The site on this DUF1566 domain-containing protein posed a mixed chemical problem. Formed from loops and strands, it placed proline, aromatic and aliphatic surfaces among acidic and basic side chains and exposed backbone groups. A partner had to cover the nonpolar patches while accommodating the polar atoms between them.

Target sequence: MFTLACANVPSASAEATIQEGRLAASGPLVYDPKTNLTWQRCALGQRWSPSGERCDGEPARITFDEAKTLESKGWRVPTLDELMSIVMKDRMPTIDSQAFPDTFPVYFWATDNRDRSSAWYVLFENGRSNHYFPPRTNRDAVRFVRTGPWTKDAGPRPPGHSRKP

Starting binder sequence: MLSEIEEQFGERGDPRRRRFYRRAKRLAERFKRTKDPDEDRQIIHALFAEAKRLGISERDAYRLFRVLLRQ

The predicted pose of the binder on its target:
């Protein structure tokens, strides 16, 4: 009587990890197929906890120039459009808290969409952005992003994934 | 109706938690009303400064703040 349903349990394979507009979390990384961006799951300064599936510690609060200095291996400060793409106005905080656990209510740096030397910031408490003008003395958080899907063999490493001596 | 986090800041017991709850409630109401991003920053800073003063962890502080914002 039953057909495909017995061999293919819908709750497991058909709803895997990716839906349009839905973030796909894998360990310390989050892939967004809608934008083709891979995000570090934890803000800089936090540490991914596999057993708790959370981001331990507090985000580092650094200047925009310091954040730009820490870019490496494709990891960069997101543009404003990129950072706003993970804002979800239908909830509070305005971010997918399962994909991005422990997102503190602090400002997150973004670059201007056209001038990557110019700074913006976003607050996920309300999903608002604002342009930051000189002097750049504010110390805010950063969530690094990289273009392209995550891969295990060549995938980006979030700061909390690398071991410090 | 009280959430689990609001119960941790209830009327009986710890005066520091009760003081934080009252302050956080006022800050949440300002945050909901403000349209000024600079005031947003001031409110968040005040929340964490009060939490530190009263021995409340930043994690507990923001969890309570978020519950209050949802009201």

The binder was a helical miniprotein of 71 residues. All structures and binding outcomes were computed with a model, and none was measured. Each variant was built on and compared with the incumbent, the best design up to that point.

The first variant combined R41Q and R59V. Binder Arg41, in helix 3, had lain against target Tyr107, made a backbone hydrogen bond with it and formed a salt bridge with Asp140. Binder Arg59, in helix 4, had paired with target Asp102 and hydrogen-bonded to the Cys55 backbone. In short, much worse binding was predicted. The variant could not be placed reliably on the target and was dropped. Removing charged anchors from both helices was a plausible cause, although their contributions could not be separated.

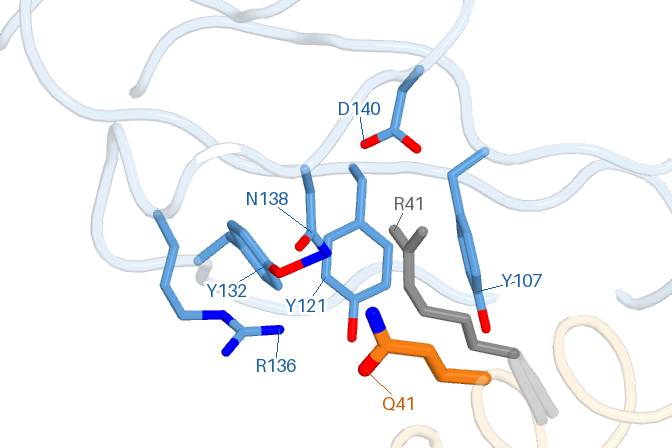
R41Q near target Tyr107, Asn138 and Asp140, with the old side chain gray, the new one orange and target residues blue. Here and below, any dashes link polar atoms that lie close in one sampled model; only those that persist from model to model count as bonds in the text.

E29R and T34S were introduced together. Binder Glu29, in helix 2, had no persistent target contact, while Thr34, in the following loop, made a backbone hydrogen bond with target Arg128. According to the prediction, the pair made the binder better at holding the target, and both mutations entered the incumbent. Arg29 also stayed clear of the target and Ser34 kept the same bond, so the contacts did not explain the gain, and neither mutation could be credited alone.

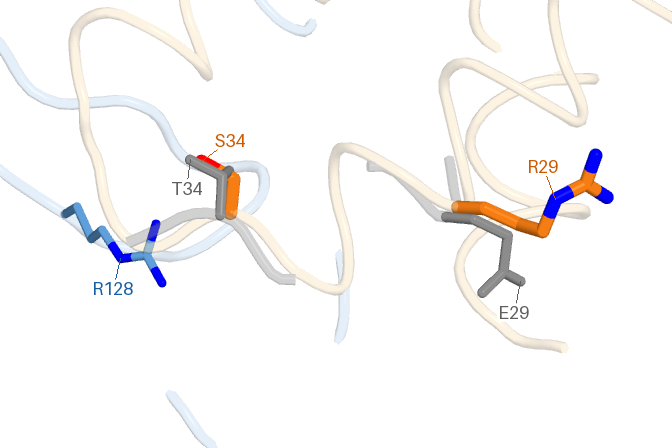
T34S and E29R, shown with target Arg128.

F48L altered a helix 3 phenylalanine that rested on target Pro105. After this mutation, the modelled affinity was far lower, and the incumbent was retained. Leu48 lost the proline contact and only grazed target Arg61. Aromatic faces stack well against proline rings, and the shorter, branched leucine probably could not supply that surface.

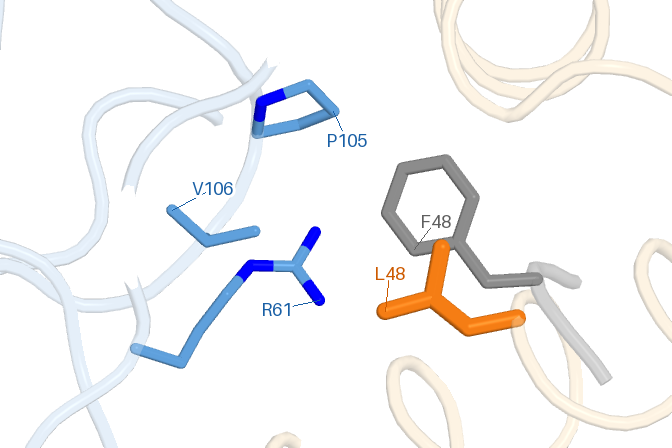
F48L, shown with target Arg61, Pro105 and Val106.

E4A removed a helix 1 glutamate that made no lasting contact with the target. The variant's predicted affinity seemed about the same as the incumbent's, and it was not adopted. Ala4 was likewise out of contact, consistent with a position that contributed little to recognition.

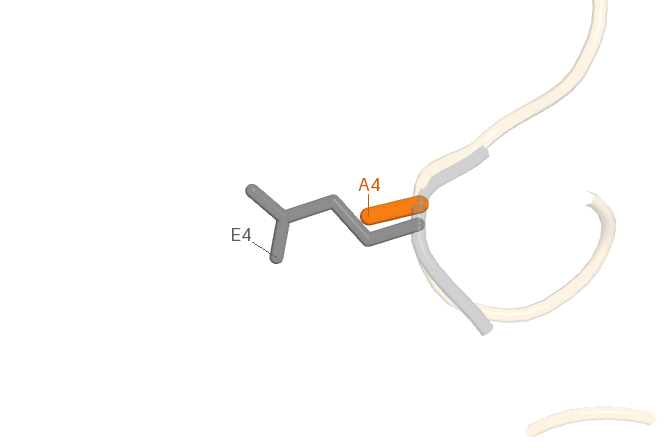
E4A, with no target residue near enough to be drawn.

R70S shortened a helix 4 arginine that lay along target Met92 and hydrogen-bonded to its backbone. Relative to the incumbent, the variant was predicted to be a much poorer binder and was discarded. Ser70 scarcely reached Met92. Further along the helix, binder Arg59 lost its bond to target Cys55 and its packing on Asp102, and binder Glu58 no longer lay against the target's own Glu58. The long arginine may have secured one end of helix 4 and thereby helped seat the rest.

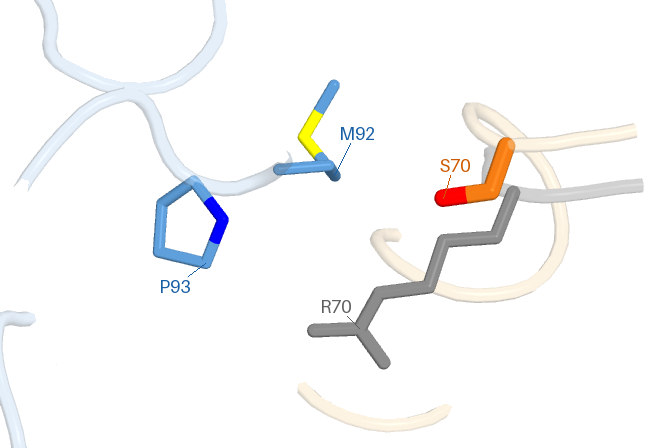
R70S, shown with target Met92 and Pro93.

R59Q replaced the binder arginine that, in the incumbent, hydrogen-bonded to the backbones of target Cys55 and Gly57 and formed a closely packed ion pair with Asp102. The computed verdict was much worse binding, and the mutation was rejected. No dependable binding pose emerged. Glutamine can donate hydrogen bonds, but it is shorter and uncharged, which suggested that the reach and charge of the guanidinium group were needed to engage the backbone and the aspartate together.

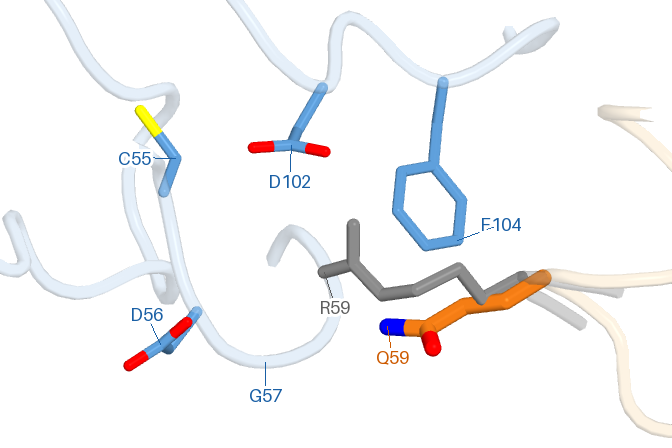
R59Q, shown with target Cys55, Gly57, Asp102 and Phe104.

F48W was paired with E58D. Binder Phe48 had rested on target Pro105, and binder Glu58, in helix 4, had formed a salt bridge with target Arg61 while lying against the like-charged target Glu58. The prediction made this variant far worse at holding the target, and it was set aside. Trp48 contacted Pro105 and Val106 and gained a hydrogen bond to the Pro105 backbone. Asp58, however, lost the salt bridge while remaining beside the target glutamate, and binder Arg59 no longer packed on Asp102. This variant alone could not show which mutation was responsible.

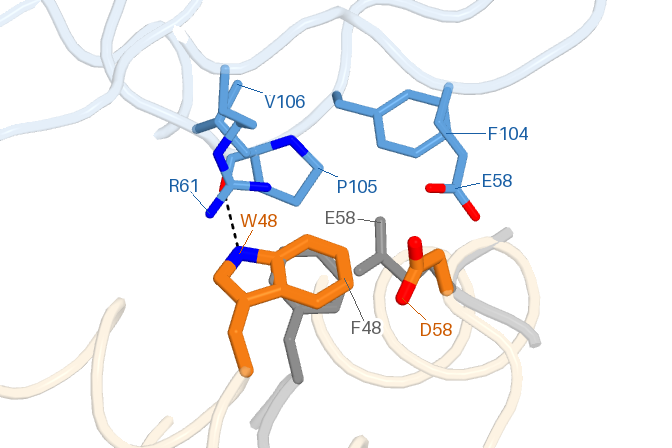
F48W and E58D, shown with target Glu58, Arg61, Pro105 and Val106.

E58D was then made alone, taking one methylene from the binder side chain that paired with target Arg61. Afterwards the predicted affinity was far lower, and the incumbent stood. Asp58 made no salt bridge yet stayed near target Glu58, and binder Arg59 lost its bond to the Gly57 backbone. The shorter acid apparently kept the repulsion without the compensating attraction. Because this mutation sufficed for a large loss, the preceding variant gave no clear verdict on tryptophan at position 48.

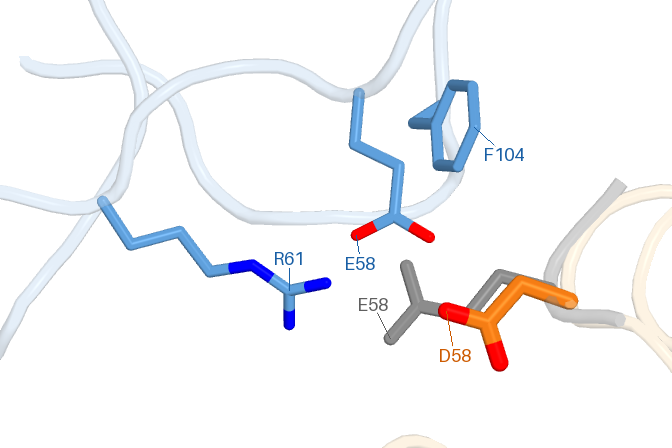
E58D, shown with target Glu58, Arg61 and Phe104.

R66E reversed a charge in helix 4. Binder Arg66 had packed against target Met92, Pro93 and Glu125, hydrogen-bonded to the Thr103 backbone and formed a salt bridge with Glu125. The variant's computed affinity appeared far below the incumbent's, and it was not kept. Glu66 retained only the Pro93 packing and placed its negative charge near Glu125. Repulsion probably contributed, as did the inability of a carboxylate to donate a hydrogen bond to a backbone carbonyl.

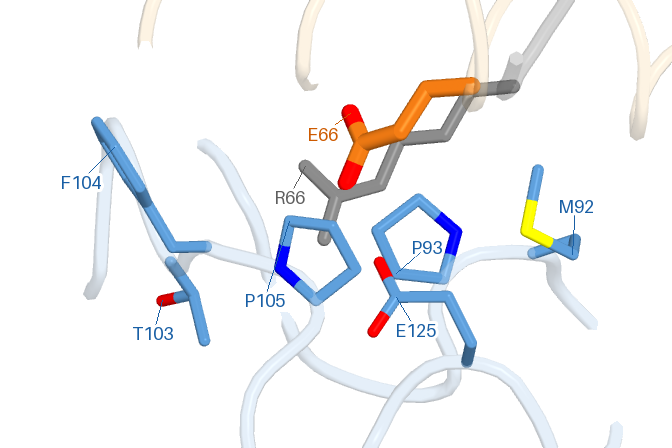
R66E, shown with target Met92, Pro93, Thr103 and Glu125.

R41K conserved the positive charge of the binder residue that lay on target Tyr107 and paired with Asp140. Against the incumbent, it was predicted to yield a much poorer binder and was rejected. Lys41 still packed on Tyr107 and made a backbone hydrogen bond with it, but the salt bridge was absent. Binder Arg59 also came near the like-charged target Arg54. Charge alone was seemingly insufficient, perhaps because arginine's longer, planar end could reach Asp140 while the side chain stayed on the tyrosine.

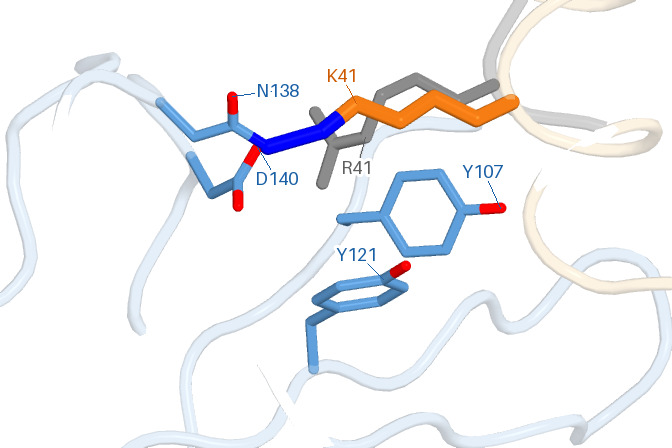
R41K, shown with target Tyr107, Asn138 and Asp140.

D40E and R41L changed neighbouring residues of helix 3. Binder Asp40 had hydrogen-bonded to target Asn126, and Arg41 had engaged Tyr107 and Asp140. The computed result was much worse binding, so neither mutation was carried forward. The model found no convincing arrangement of the complex. Leucine cannot pair with Asp140, which fitted the earlier losses involving position 41, but a contribution from D40E could not be excluded.

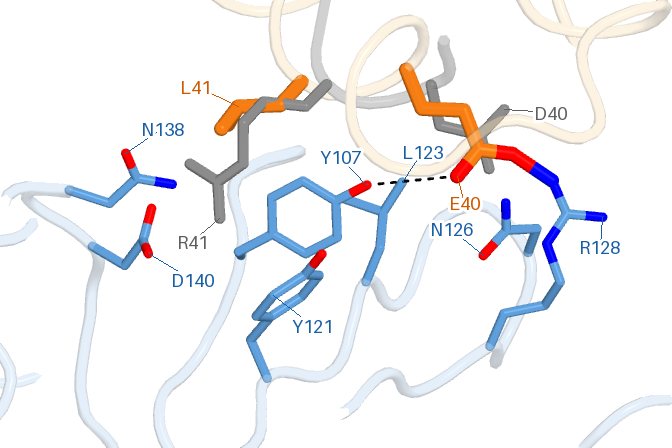
R41L and D40E, shown with target Tyr107, Asn126, Arg128 and Asp140.

F31I was combined with R66M. Binder Phe31, in helix 2, had covered target Leu123 and Glu125, while Arg66 had packed on Met92 and Pro93 and bonded to Thr103 and Glu125. According to the model, the variant was far worse at holding the target, and it was dropped. Its position on the target could not be established. Isoleucine offered less surface than phenylalanine, and methionine lacked arginine's hydrogen-bond donors; either or both could have accounted for the loss.

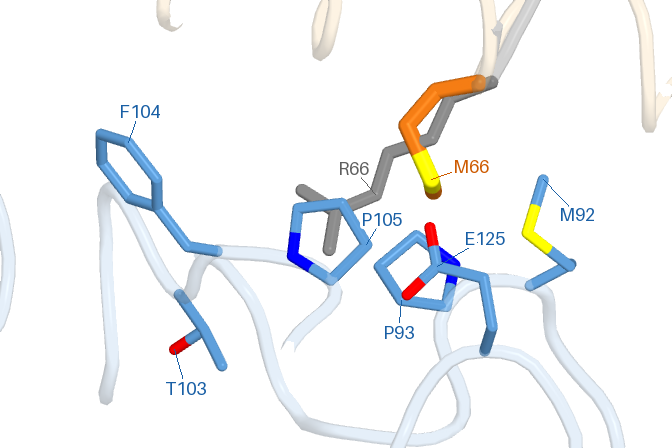
R66M, with the variant laid onto the earlier design's pose beside target Met92, Pro93, Thr103 and Glu125.

D40E and E58D lengthened one binder acid and shortened another, whose respective target partners had been Asn126 and Arg61. With both in place, the expected affinity was far lower, and the incumbent remained. Glu40 exchanged Asn126 for a hydrogen bond to Tyr107 and a salt bridge with Arg128. Asp58 lay against target Glu58 and Phe104 but again missed Arg61, while binder Arg59 lost its Gly57 bond and Asp102 packing and approached Arg54. E58D could have explained the loss by itself, leaving the effect of D40E unresolved.

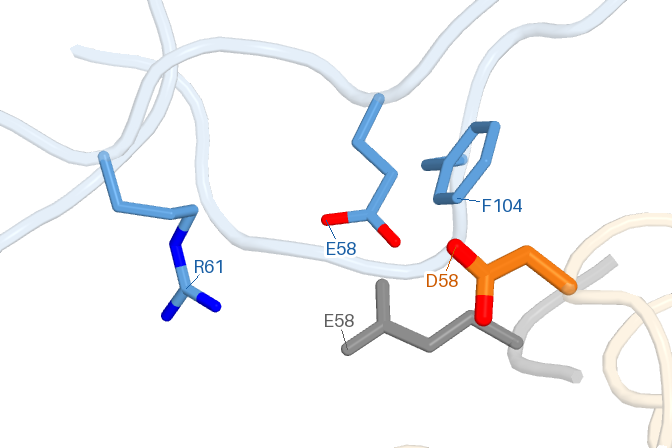
E58D, shown with target Glu58, Arg61 and Phe104.

D40F put an aromatic ring in place of the binder carboxylate that bonded to target Asn126. The modelled affinity seemed far lower than the incumbent's, and the variant was discarded. Phe40 packed on target Leu123 but gave up the hydrogen bond. Binder Arg59 lost its bonds to Cys55 and Gly57 and its packing on Asp102, and moved near Arg54. The bulky ring may have suited this polar spot poorly and shifted the binder as a whole.

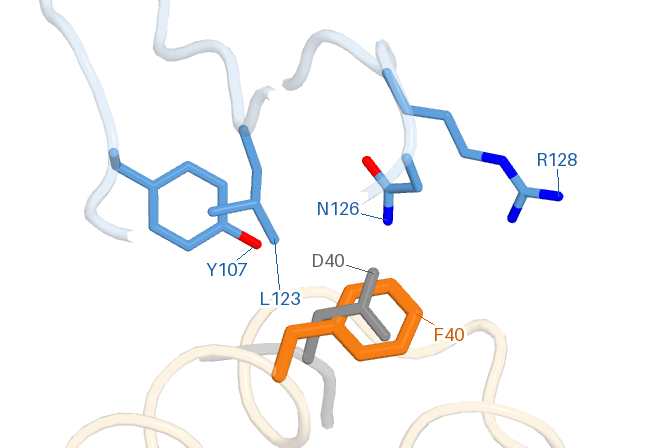
D40F, shown with target Tyr107, Leu123, Asn126 and Arg128.

R66Q neutralized the binder arginine that contacted target Met92, Pro93, Thr103 and Glu125. Relative to the incumbent, the variant was predicted to be a roughly equivalent binder and did not displace it. Gln66 kept the Met92 and Pro93 packing and the Thr103 backbone bond, and replaced the salt bridge with a hydrogen bond to Glu125. Binder Phe65 and Leu69 gained contacts with target Pro105 and Glu125, respectively, while Arg59 lost its Asp102 packing. Together with R66E, this suggested that position 66 depended on hydrogen-bond donation more than on positive charge.

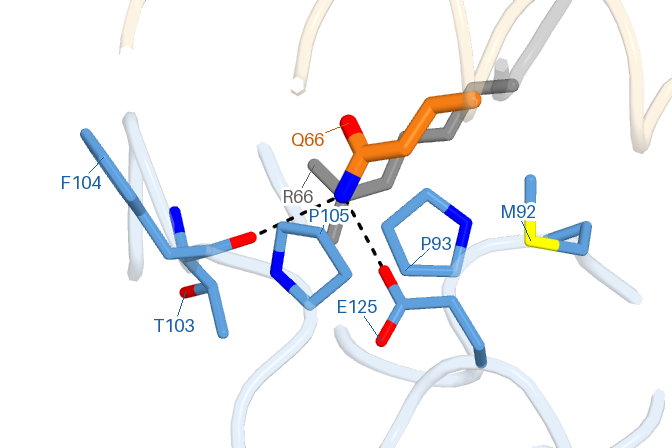
R66Q, shown with target Met92, Pro93, Thr103 and Glu125.

F48Y added a hydroxyl to the binder ring that rested on target Pro105. The calculation indicated better binding, and the variant became the incumbent. Tyr48 preserved the proline packing, extended it to Val106 and hydrogen-bonded to the Pro105 backbone. It probably kept the aromatic face that leucine had lacked while satisfying an adjacent backbone group. Tryptophan had made the same contacts, but only in the company of E58D.

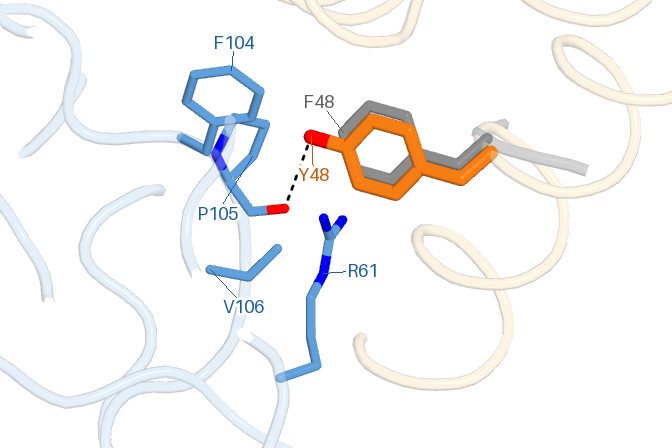
F48Y, shown with target Phe104, Pro105 and Val106.

The best design overall carried E29R, T34S and F48Y. Its interface was modelled with confidence, and it was predicted to bind far better than the starting design.

Final binder sequence: MLSEIEEQFGERGDPRRRRFYRRAKRLARRFKRSKDPDEDRQIIHALYAEAKRLGISERDAYRLFRVLLRQ

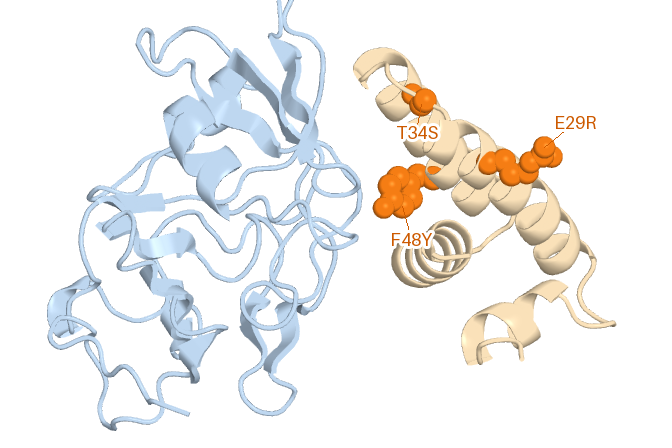
The final complex, with the target pale blue, the binder pale orange and side chains that differ from the start as orange spheres.

Taken together, the predictions favored an aromatic contact with target Pro105 surrounded by closely fitted polar groups. Tyrosine was the preferred residue at binder position 48, with Ile44 and Tyr62 also lying on that proline. In helix 3, they favored Arg41 for target Tyr107 and Asp140, and the small, polar Asp40 for Asn126 and Arg128. In helix 4, they favored Glu58 to reach target Arg61, Arg59 for Asp102 and the Cys55 and Gly57 backbones, and Arg70 along Met92. Position 66 accepted arginine or glutamine, both able to donate hydrogen bonds to Thr103 and Glu125. Arg29 and Ser34 were supported only as a pair. The changes to avoid, on these predictions, were leucine at position 48, phenylalanine at 40, an acid at 66, and shorter side chains at 41, 58, 59 or 70, even where the charge was conserved.